# Design review: a helical minibinder for a C-type lectin domain

The target was a C-type lectin domain-containing protein, and the sequence used may represent only one domain of it.

Target sequence: MAVWPFYLSLCLLLTLGASEEMHSQRDGNKSCGDCQAGWSAFGCRCFKFFSNSEIWIDAENICQDFDGHLASIHSDEEYVFIQNLIRYTTHEPTRAWIGGHDAVHEGAWLWSDGSKFNYQIWFSGEPNDDGNEDCLEMNFANGNWNDRKCYETAAFCLNSHTHH

The site combined a helix with several loops and offered a mix of hydrophobic side chains, acidic groups and accessible backbone. The binder was a 92-residue minibinder that met it mainly through its third helix.

Starting binder: NPEFERLFADAFSRLERWFAQFEEERKGVEVSPEIEEIYQEVLSQTPEVREKVDEALRSGAPDEVLYDLLEILIIFLMRLRTIINALKKAKQ

Co-folded model of the target and the binder:
Amino acid sequence: MAVWPFYLSLCLLLTLGASEEMHSQRDGNKSCGDCQAGWSAFGCRCFKFFSNSEIWIDAENICQDFDGHLASIHSDEEYVFIQNLIRYTTHEPTRAWIGGHDAVHEGAWLWSDGSKFNYQIWFSGEPNDDGNEDCLEMNFANGNWNDRKCYETAAFCLNSHTHH
Amino acid sequence: NPEFERLFADAFSRLERWFAQFEEERKGVEVSPEIEEIYQEVLSQTPEVREKVDEALRSGAPDEVLYDLLEILIIFLMRLRTIINALKKAKQ
């Protein structure tokens, strides 16, 4: 069970009577606002894919203009949503930076948005300890995660909070 | 290589700005010994990396060497951003 800020994924309950099914989280009677124009909602979280290539830290700094971060991912459902967002945009599973890194302490993975690193779907044998590959890329082989050199460029996915 | 010169200049300029930001953010917050150690390591090592970058550029070092130096600077930036964000969160 994901323990989200009270405005996360189950604000989607408003979407289509999920409360009647009683099978999603009963995180309460809270609602969340809308995402910025051009961003896609999953619960109270907003996501946007950027196809331009940036080094990891520059992609993260672009987030400051949106009060957000490179995307954190906390469930299979959320990951499938982000993968679909990318595939809808580029018509392929484009490799992309997300907010994972272990730059502070090797092997200790963090999300740049400060959320709990409580979900992982690494490609077999990853992350490896060699080569100081401290930055996390999604849609590596079979749609899984890989660690890469942070100076390399890739498309990227950001998350932000809903407003209002 | 003018592309690398630009990348290095941008990295060092950003490091300078983020050192100043850390100093501003630490006002009014008790900085943990762990955060202070990370900050001091980046701060003290940055001039050494700058010297290595300058030498590598002057000597026409291979791209592999230049990429390795760039990665070090990117790691420094990521460490600074992480501890700056930690200080901001502590103020909330």
């Amino acid at each position: 069970m994901a323990v989200w800020p009270f405005y996360l994924s189950l604000c989607l309950l408003l979407t289509l009577g999920a409360s009647e099914e009683m099978h999603s989280q009963r995180d309460g009677n809270k609602s969340c606002g809308d995402c910025q124009a051009g961003w896609s909602a999953f619960g109270c979280r907003c996501f946007k894919f950027f196809s331009n290539s940036e080094i990891w830290i520059d992609a993260e700094n672009i987030c400051q203009d949106f009060d957000g971060h490179l995307a954190s991912i906390h469930s299979d459902e959320e990951y499938v949503f982000i993968q679909n967002l990318i595939r809808y945009t580029t018509h392929e599973p484009t490799r992309a930076w997300i907010g994972g890194h272990d730059a502070v302490h090797e092997g200790a993975w963090l999300w740049s948005d400060g959320s709990k690193f409580n979900y992982q779907i690494w490609f077999s044998g990853e992350p490896n300890d060699d080569g100081n590959e401290d930055c996390l890329e999604m849609n590596f082989a079979n749609g899984n995660w890989n660690d890469r050199k942070c100076y390399e460029t890739a498309a990227f996915c950001l998350n932000s909070h809903t407003h209002h | 290589n003018p592309e690398f010169e630009r990348l290095f200049a941008d990295a060092f300029s950003r490091l300078e700005r983020w050192f100043a930001q850390f100093e501003e953010e630490r006002k009014g917050v008790e900085v943990s010994p762990e955060i202070e150690e990370i900050y001091q390591e980046v701060l003290s090592q940055t001039p050494e990396v700058r010297e290595k970058v300058d030498e590598a550029l002057r000597s026409g070092a291979p791209d592999e060497v230049l990429y390795d130096l760039l990665e070090i600077l990117i790691i420094f930036l990521m460490r600074l951003r992480t501890i700056i964000n930690a200080l901001k969160k502590a103020k909330q």

All structures and binding outcomes here came from computation, not from experiment. Each step made one or two replacements in the baseline, meaning the best design up to that point.

## The central patch and its borders

Step 1 made M78F and R79M in the binder's third helix. M78 had nestled among target W56, I57, H101, A103, C135 and C150, while R79 had touched target V104 and hydrogen-bonded to the A103 backbone. The variant was expected to be a much weaker binder. It could not be placed reliably on the target. A rigid phenyl ring may have fitted poorly, and methionine cannot donate arginine's hydrogen bond, but the two effects were not separated.

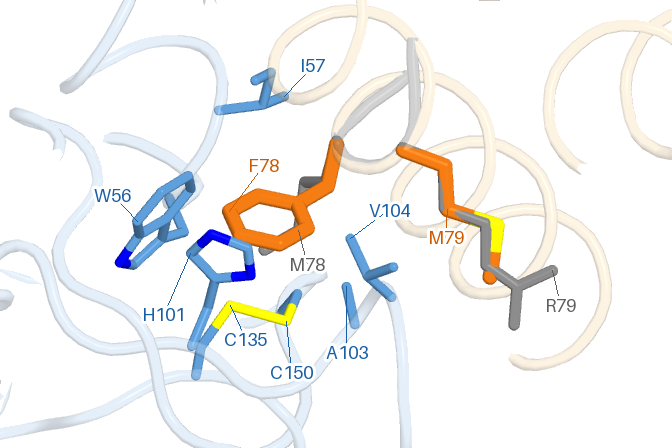
M78F and R79M laid onto the baseline pose, with old side chains in gray, new ones in orange, and target residues including W56, H101 and A103 in blue. Only one of the repeated predictions is pictured each time, with dashes for its possible hydrogen bonds; a bond that most other predictions lack is treated as absent in the text.

Step 2 combined K52E with E71Q. Binder K52 had no stable partner, whereas E71 had lain against target K149, C150 and Y151 and hydrogen-bonded to the backbone of C150 and Y151. The pair came out behind in the prediction. E52 stayed out of steady contact, and Q71 still touched Y151 but bonded to the backbone of target N132 and C150. The altered bonding at position 71 seemed the likelier cause.

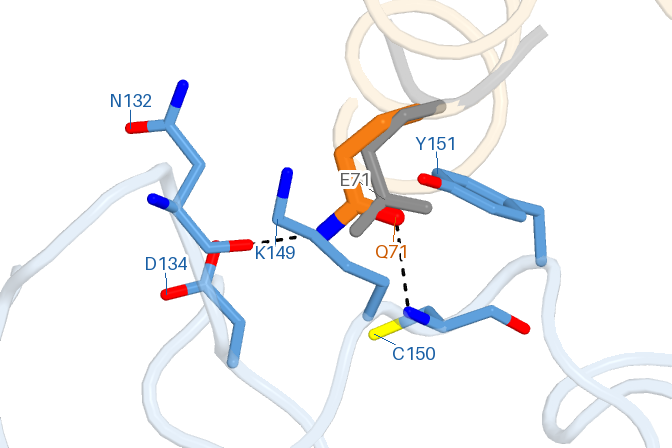
E71Q beside target N132, D134, K149, C150 and Y151.

Step 3 tried I75S alone, where the isoleucine had rested against target A103 and D134. This was predicted to impair binding. Serine only grazed A103, binder I74 lost target I55, and binder E71 came near the like-charged target D134. The isoleucine's bulk probably helped seat this stretch of helix.

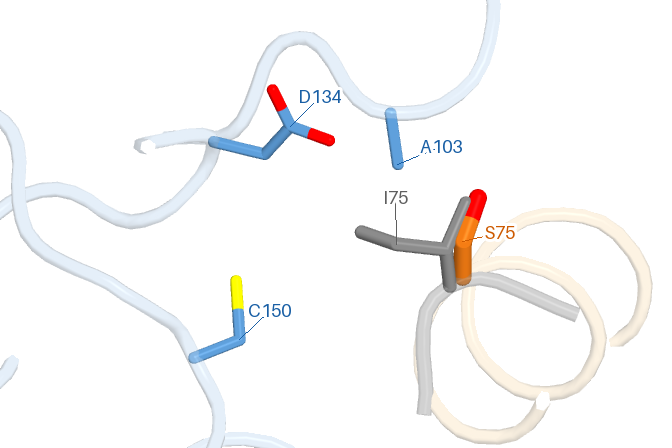
I75S with target A103, D134 and C150.

Step 4 introduced R81N and T82K. Binder R81 had only brushed target N61 and Q64, and T82 had leaned on target V104. The combination was computed to be highly unfavorable, and no dependable complex emerged. A long, charged lysine may have been hard to accommodate beside V104, although there were no contacts to confirm this.

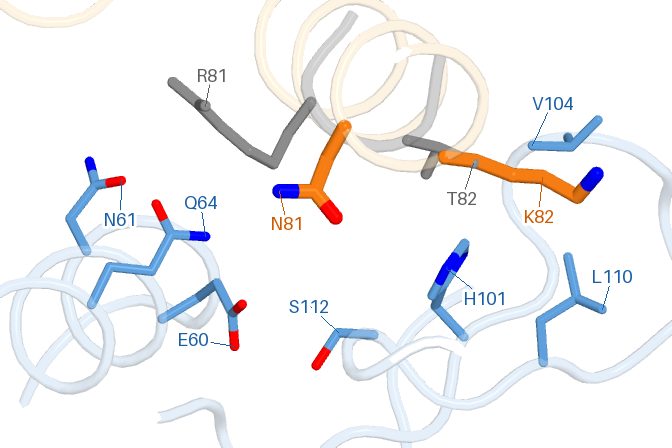
R81N and T82K near target N61, Q64, H101 and V104.

## The surface from target I57 to Y151

Step 5 paired R14K in the first helix with I74Y in the third. R14 had formed a salt bridge with target D58, and I74 had contacted target I55, I57, C150 and Y151. The result was expected to be a weaker binder. K14 kept the salt bridge and binder R81 gained contact with I57, but Y74 no longer met C150. This suggested that the larger ring suited the space less well than isoleucine.

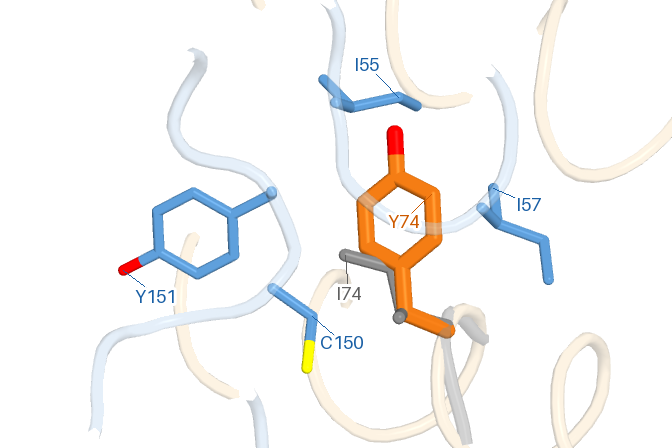
I74Y with target I55, I57, C150 and Y151, the old binder laid onto the new pose.

Step 6 made L77Y and R81K, at positions that had made only glancing contact: L77 with target I57, and R81 with target N61 and Q64. The prediction put this variant behind. Y77 settled against I57, while binder K81 and D68 formed salt bridges with target E60 and K149, respectively. However, the binder shifted, pulling its W18 off target I57 and N61 and its L70 off target Y151. The lost packing apparently outweighed the gains.

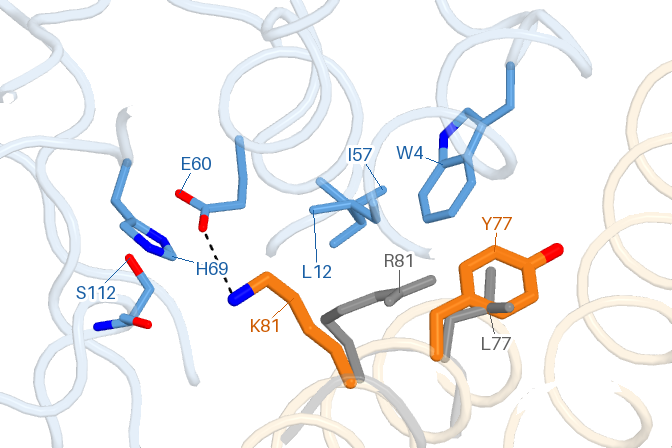
L77Y and R81K with target residues including I57, E60 and H69, the old binder laid onto the new pose.

Step 7 brought in Y67K and E71N. Both original residues had touched target Y151, and E71 had also bonded to the backbone there. The replacements were predicted to impair binding severely. The binder's position became uncertain, so the cause could only be guessed: perhaps removing a ring and shortening a hydrogen-bonding side chain loosened the same loop together.

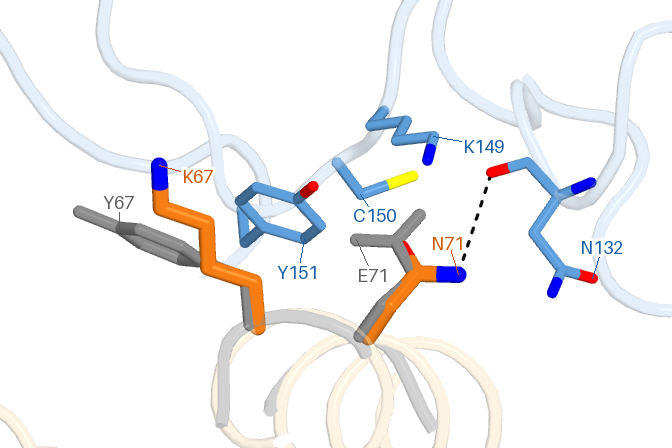
Y67K and E71N near target N132, K149, C150 and Y151.

Step 8 tested L70I and I74M. Binder L70 had lain against target Y151, and I74 had spanned target I55, I57, C150 and Y151. This design came out far behind in the prediction, with no trustworthy binding arrangement. Both replacements preserved hydrophobicity, so side-chain shape probably mattered at one or both positions.

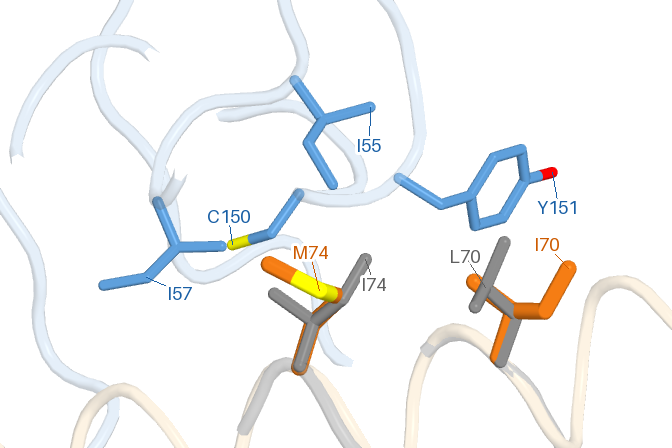
L70I and I74M laid onto the baseline pose, with target I55, I57, C150 and Y151.

## The target's A103 loop and E60 helix

Step 9 joined E34K in the second helix to I75V. E34 had hydrogen-bonded to target H105, and I75 had met target A103 and D134. The pair was computed to be strongly unfavorable. No reliable complex was available to show whether the charge reversal, the smaller side chain or both were responsible.

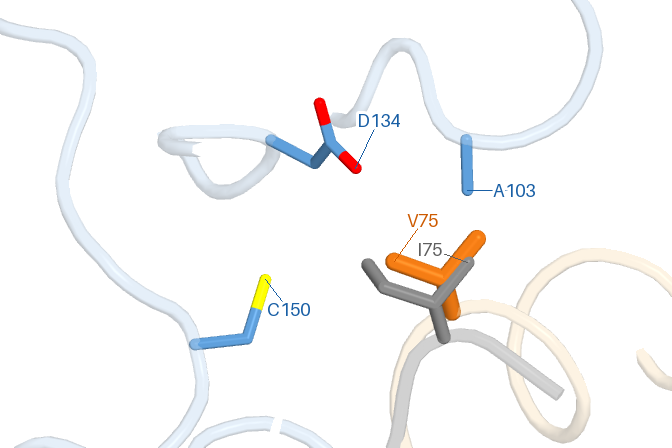
I75V with target A103, D134 and C150.

Step 10 made M78I and R81Y. M78 had occupied the central patch around target W56 and H101, while R81 had skimmed target N61 and Q64. The variant was expected to be a much stronger binder, and both replacements entered the baseline. I78 kept the methionine's partners except target C135. Y81 lay against target I57 and E60 and hydrogen-bonded to E60, while binder I74 lost its contact with I57. Tyrosine plausibly supplied both a broad packing surface and a well-placed hydroxyl, and isoleucine may have filled the patch with less flexibility. Neither was tried alone, so the credit could not be divided.

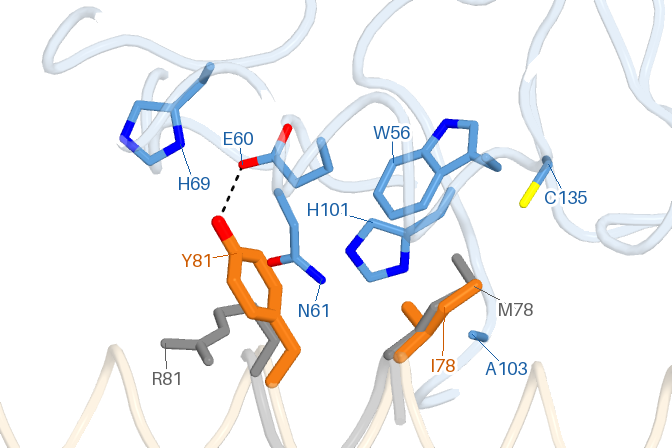
M78I and R81Y among target residues including W56, E60, N61, H101 and A103.

## The target loops at C150 and G114

Step 11 applied E71V and K89I to the new baseline. E71 had bonded to the backbone of target C150 and Y151, and K89 had just reached target G114. The design fell far behind in the prediction. V71 touched target N132 and Y151 without hydrogen bonds, I89 had no steady partner, and binder I75 lost target A103 and D134. Removing the polar anchor at position 71 seemed the likelier cause.

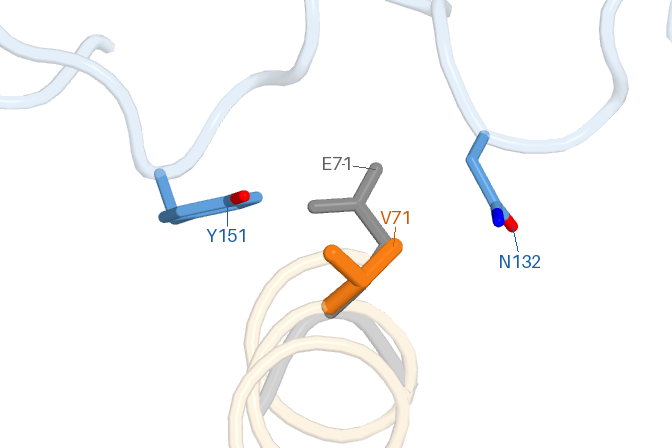
E71V with target N132 and Y151, the old binder laid onto the new pose.

Step 12 made K89R alone, replacing the lysine that had grazed target G114. This was predicted to improve binding and was carried into the baseline. R89 hydrogen-bonded to the backbone of target S112 and D113. Arginine's reach and its broad, donor-rich guanidinium group probably suited the loop's carbonyls better than lysine's amine.

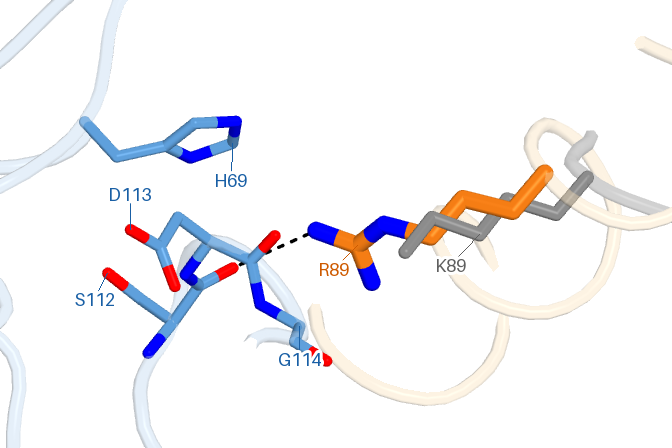
K89R with target H69, S112, D113 and G114.

## Target Y151 and N61

Step 13 combined Y67R with E71N, changing the tyrosine that had touched target Y151 and the glutamate bonded to the adjoining backbone. The outcome was computed to be unfavorable. Both new residues still met Y151, but N71 bonded to the backbone of target N132 and C150. Glutamine had done the same in step 2, which pointed toward position 71 without clearing Y67R.

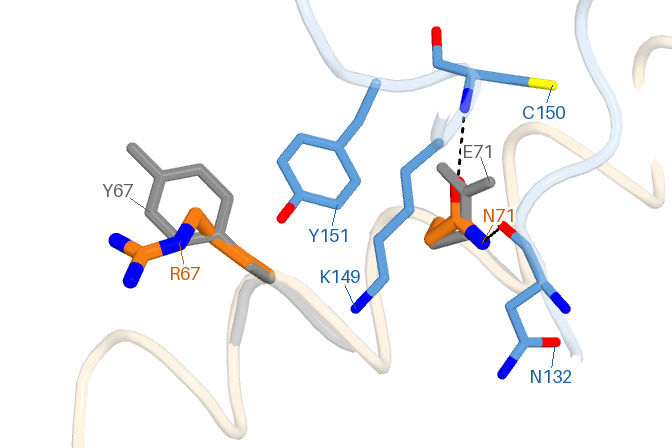
Y67R and E71N beside target N132, K149, C150 and Y151.

Step 14 paired W18Y with E71N. Binder W18 had covered target I57 and N61, and E71 had held the C150 loop of the target. This variant was expected to be a weaker binder. Y18 hydrogen-bonded to N61 but gave up the packing. N71 touched target Y151 and bonded only to the N132 backbone, and binder I74 lost target I55. Either replacement could have contributed.

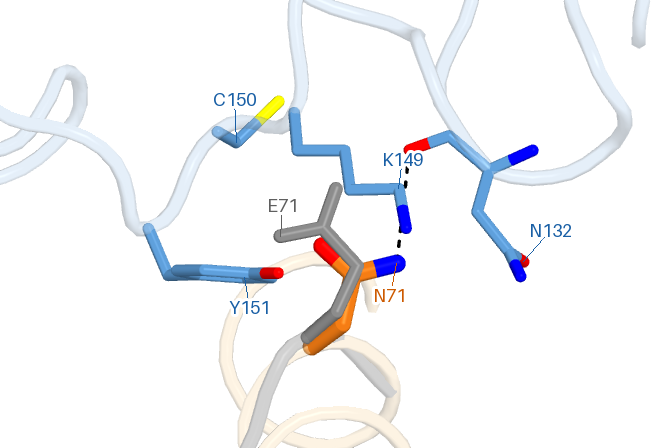
E71N near target N132, K149, C150 and Y151.

Step 15 isolated E71N, replacing the residue that had contacted target K149, C150 and Y151. It came out behind in the prediction. N71 touched Y151 without hydrogen bonds, and binder I74 lost target I55 and Y151. Since glutamine had also missed the Y151 backbone despite matching glutamate's length, the carboxylate probably mattered as well as reach.

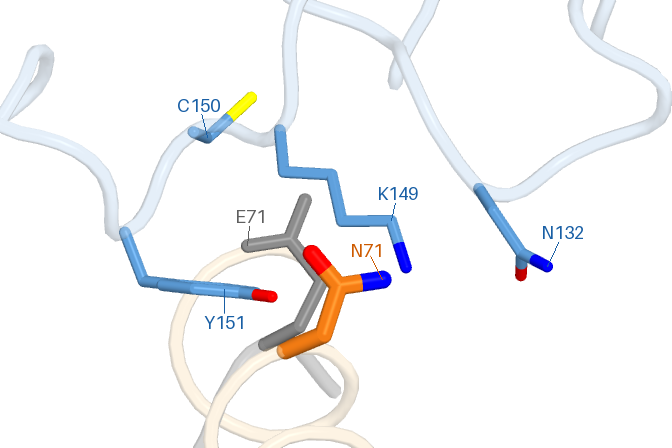
E71N with target N132, K149, C150 and Y151.

Step 16 made W18Y and I72T. W18 had rested on target I57 and N61, and I72 had no consistent target contact. Predicted binding was essentially unchanged, and the baseline was retained. Y18 again hydrogen-bonded to N61, while T72 found no steady partner. The hydrogen bond may have offset the lost packing, which suggested that E71N was the main liability in step 14.

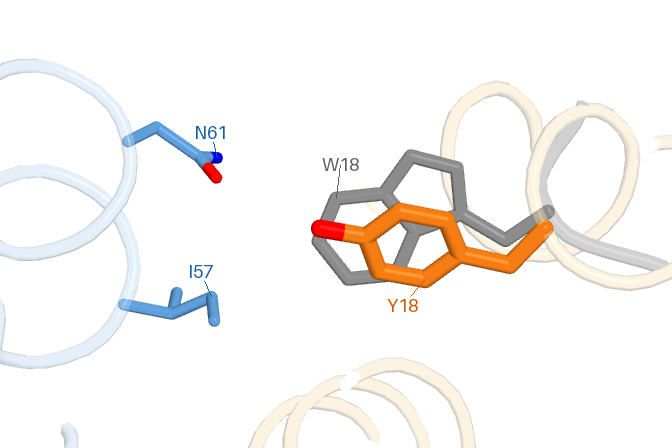
W18Y with target I57 and N61.

## The whole interface

The best design came from step 12 and carried M78I, R81Y and K89R. It was expected to be a much stronger binder than the starting design, and its interface was predicted with confidence.

Final binder: NPEFERLFADAFSRLERWFAQFEEERKGVEVSPEIEEIYQEVLSQTPEVREKVDEALRSGAPDEVLYDLLEILIIFLIRLYTIINALKRAKQ

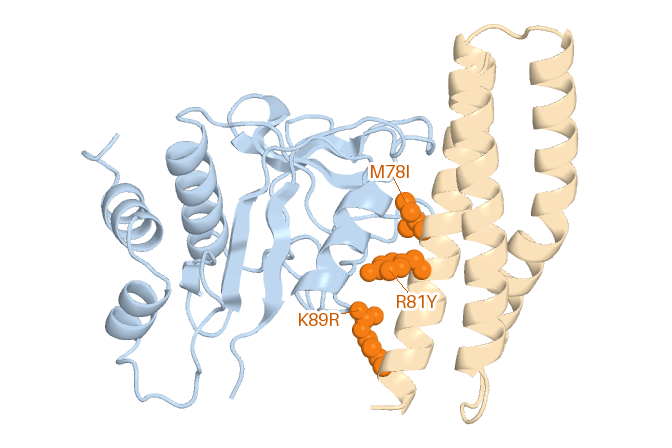
The final complex, with the target in pale blue, the binder in pale orange, and the M78I, R81Y and K89R side chains as orange spheres.

The predictions favored a third helix with a closely fitted hydrophobic center and hydrogen bonds to target backbone on either side. Single replacements gave the clearest evidence: glutamate at binder position 71 for the target's C150 and Y151 backbone, isoleucine at 75 against target A103 and D134, and arginine at 89 for the target's S112 and D113 backbone. Isoleucine at 78 and tyrosine at 81 were favored as a pair, covering the central patch and target E60.

Binder Y67, L70 and I74 supplied packing around target Y151, while binder R79 and T82 engaged the target loop from H101 to V104. In the first helix, either arginine or lysine at 14 reached target D58, and position 18 appeared to accept tryptophan or tyrosine.

The predictions argued against amides or valine at 71 and smaller residues at 75. They also disfavored variants with tyrosine or methionine at 74, phenylalanine at 78 or lysine at 82, although each of those came with a second replacement. Added salt bridges were not enough in the variant that shifted the binder off its existing packing.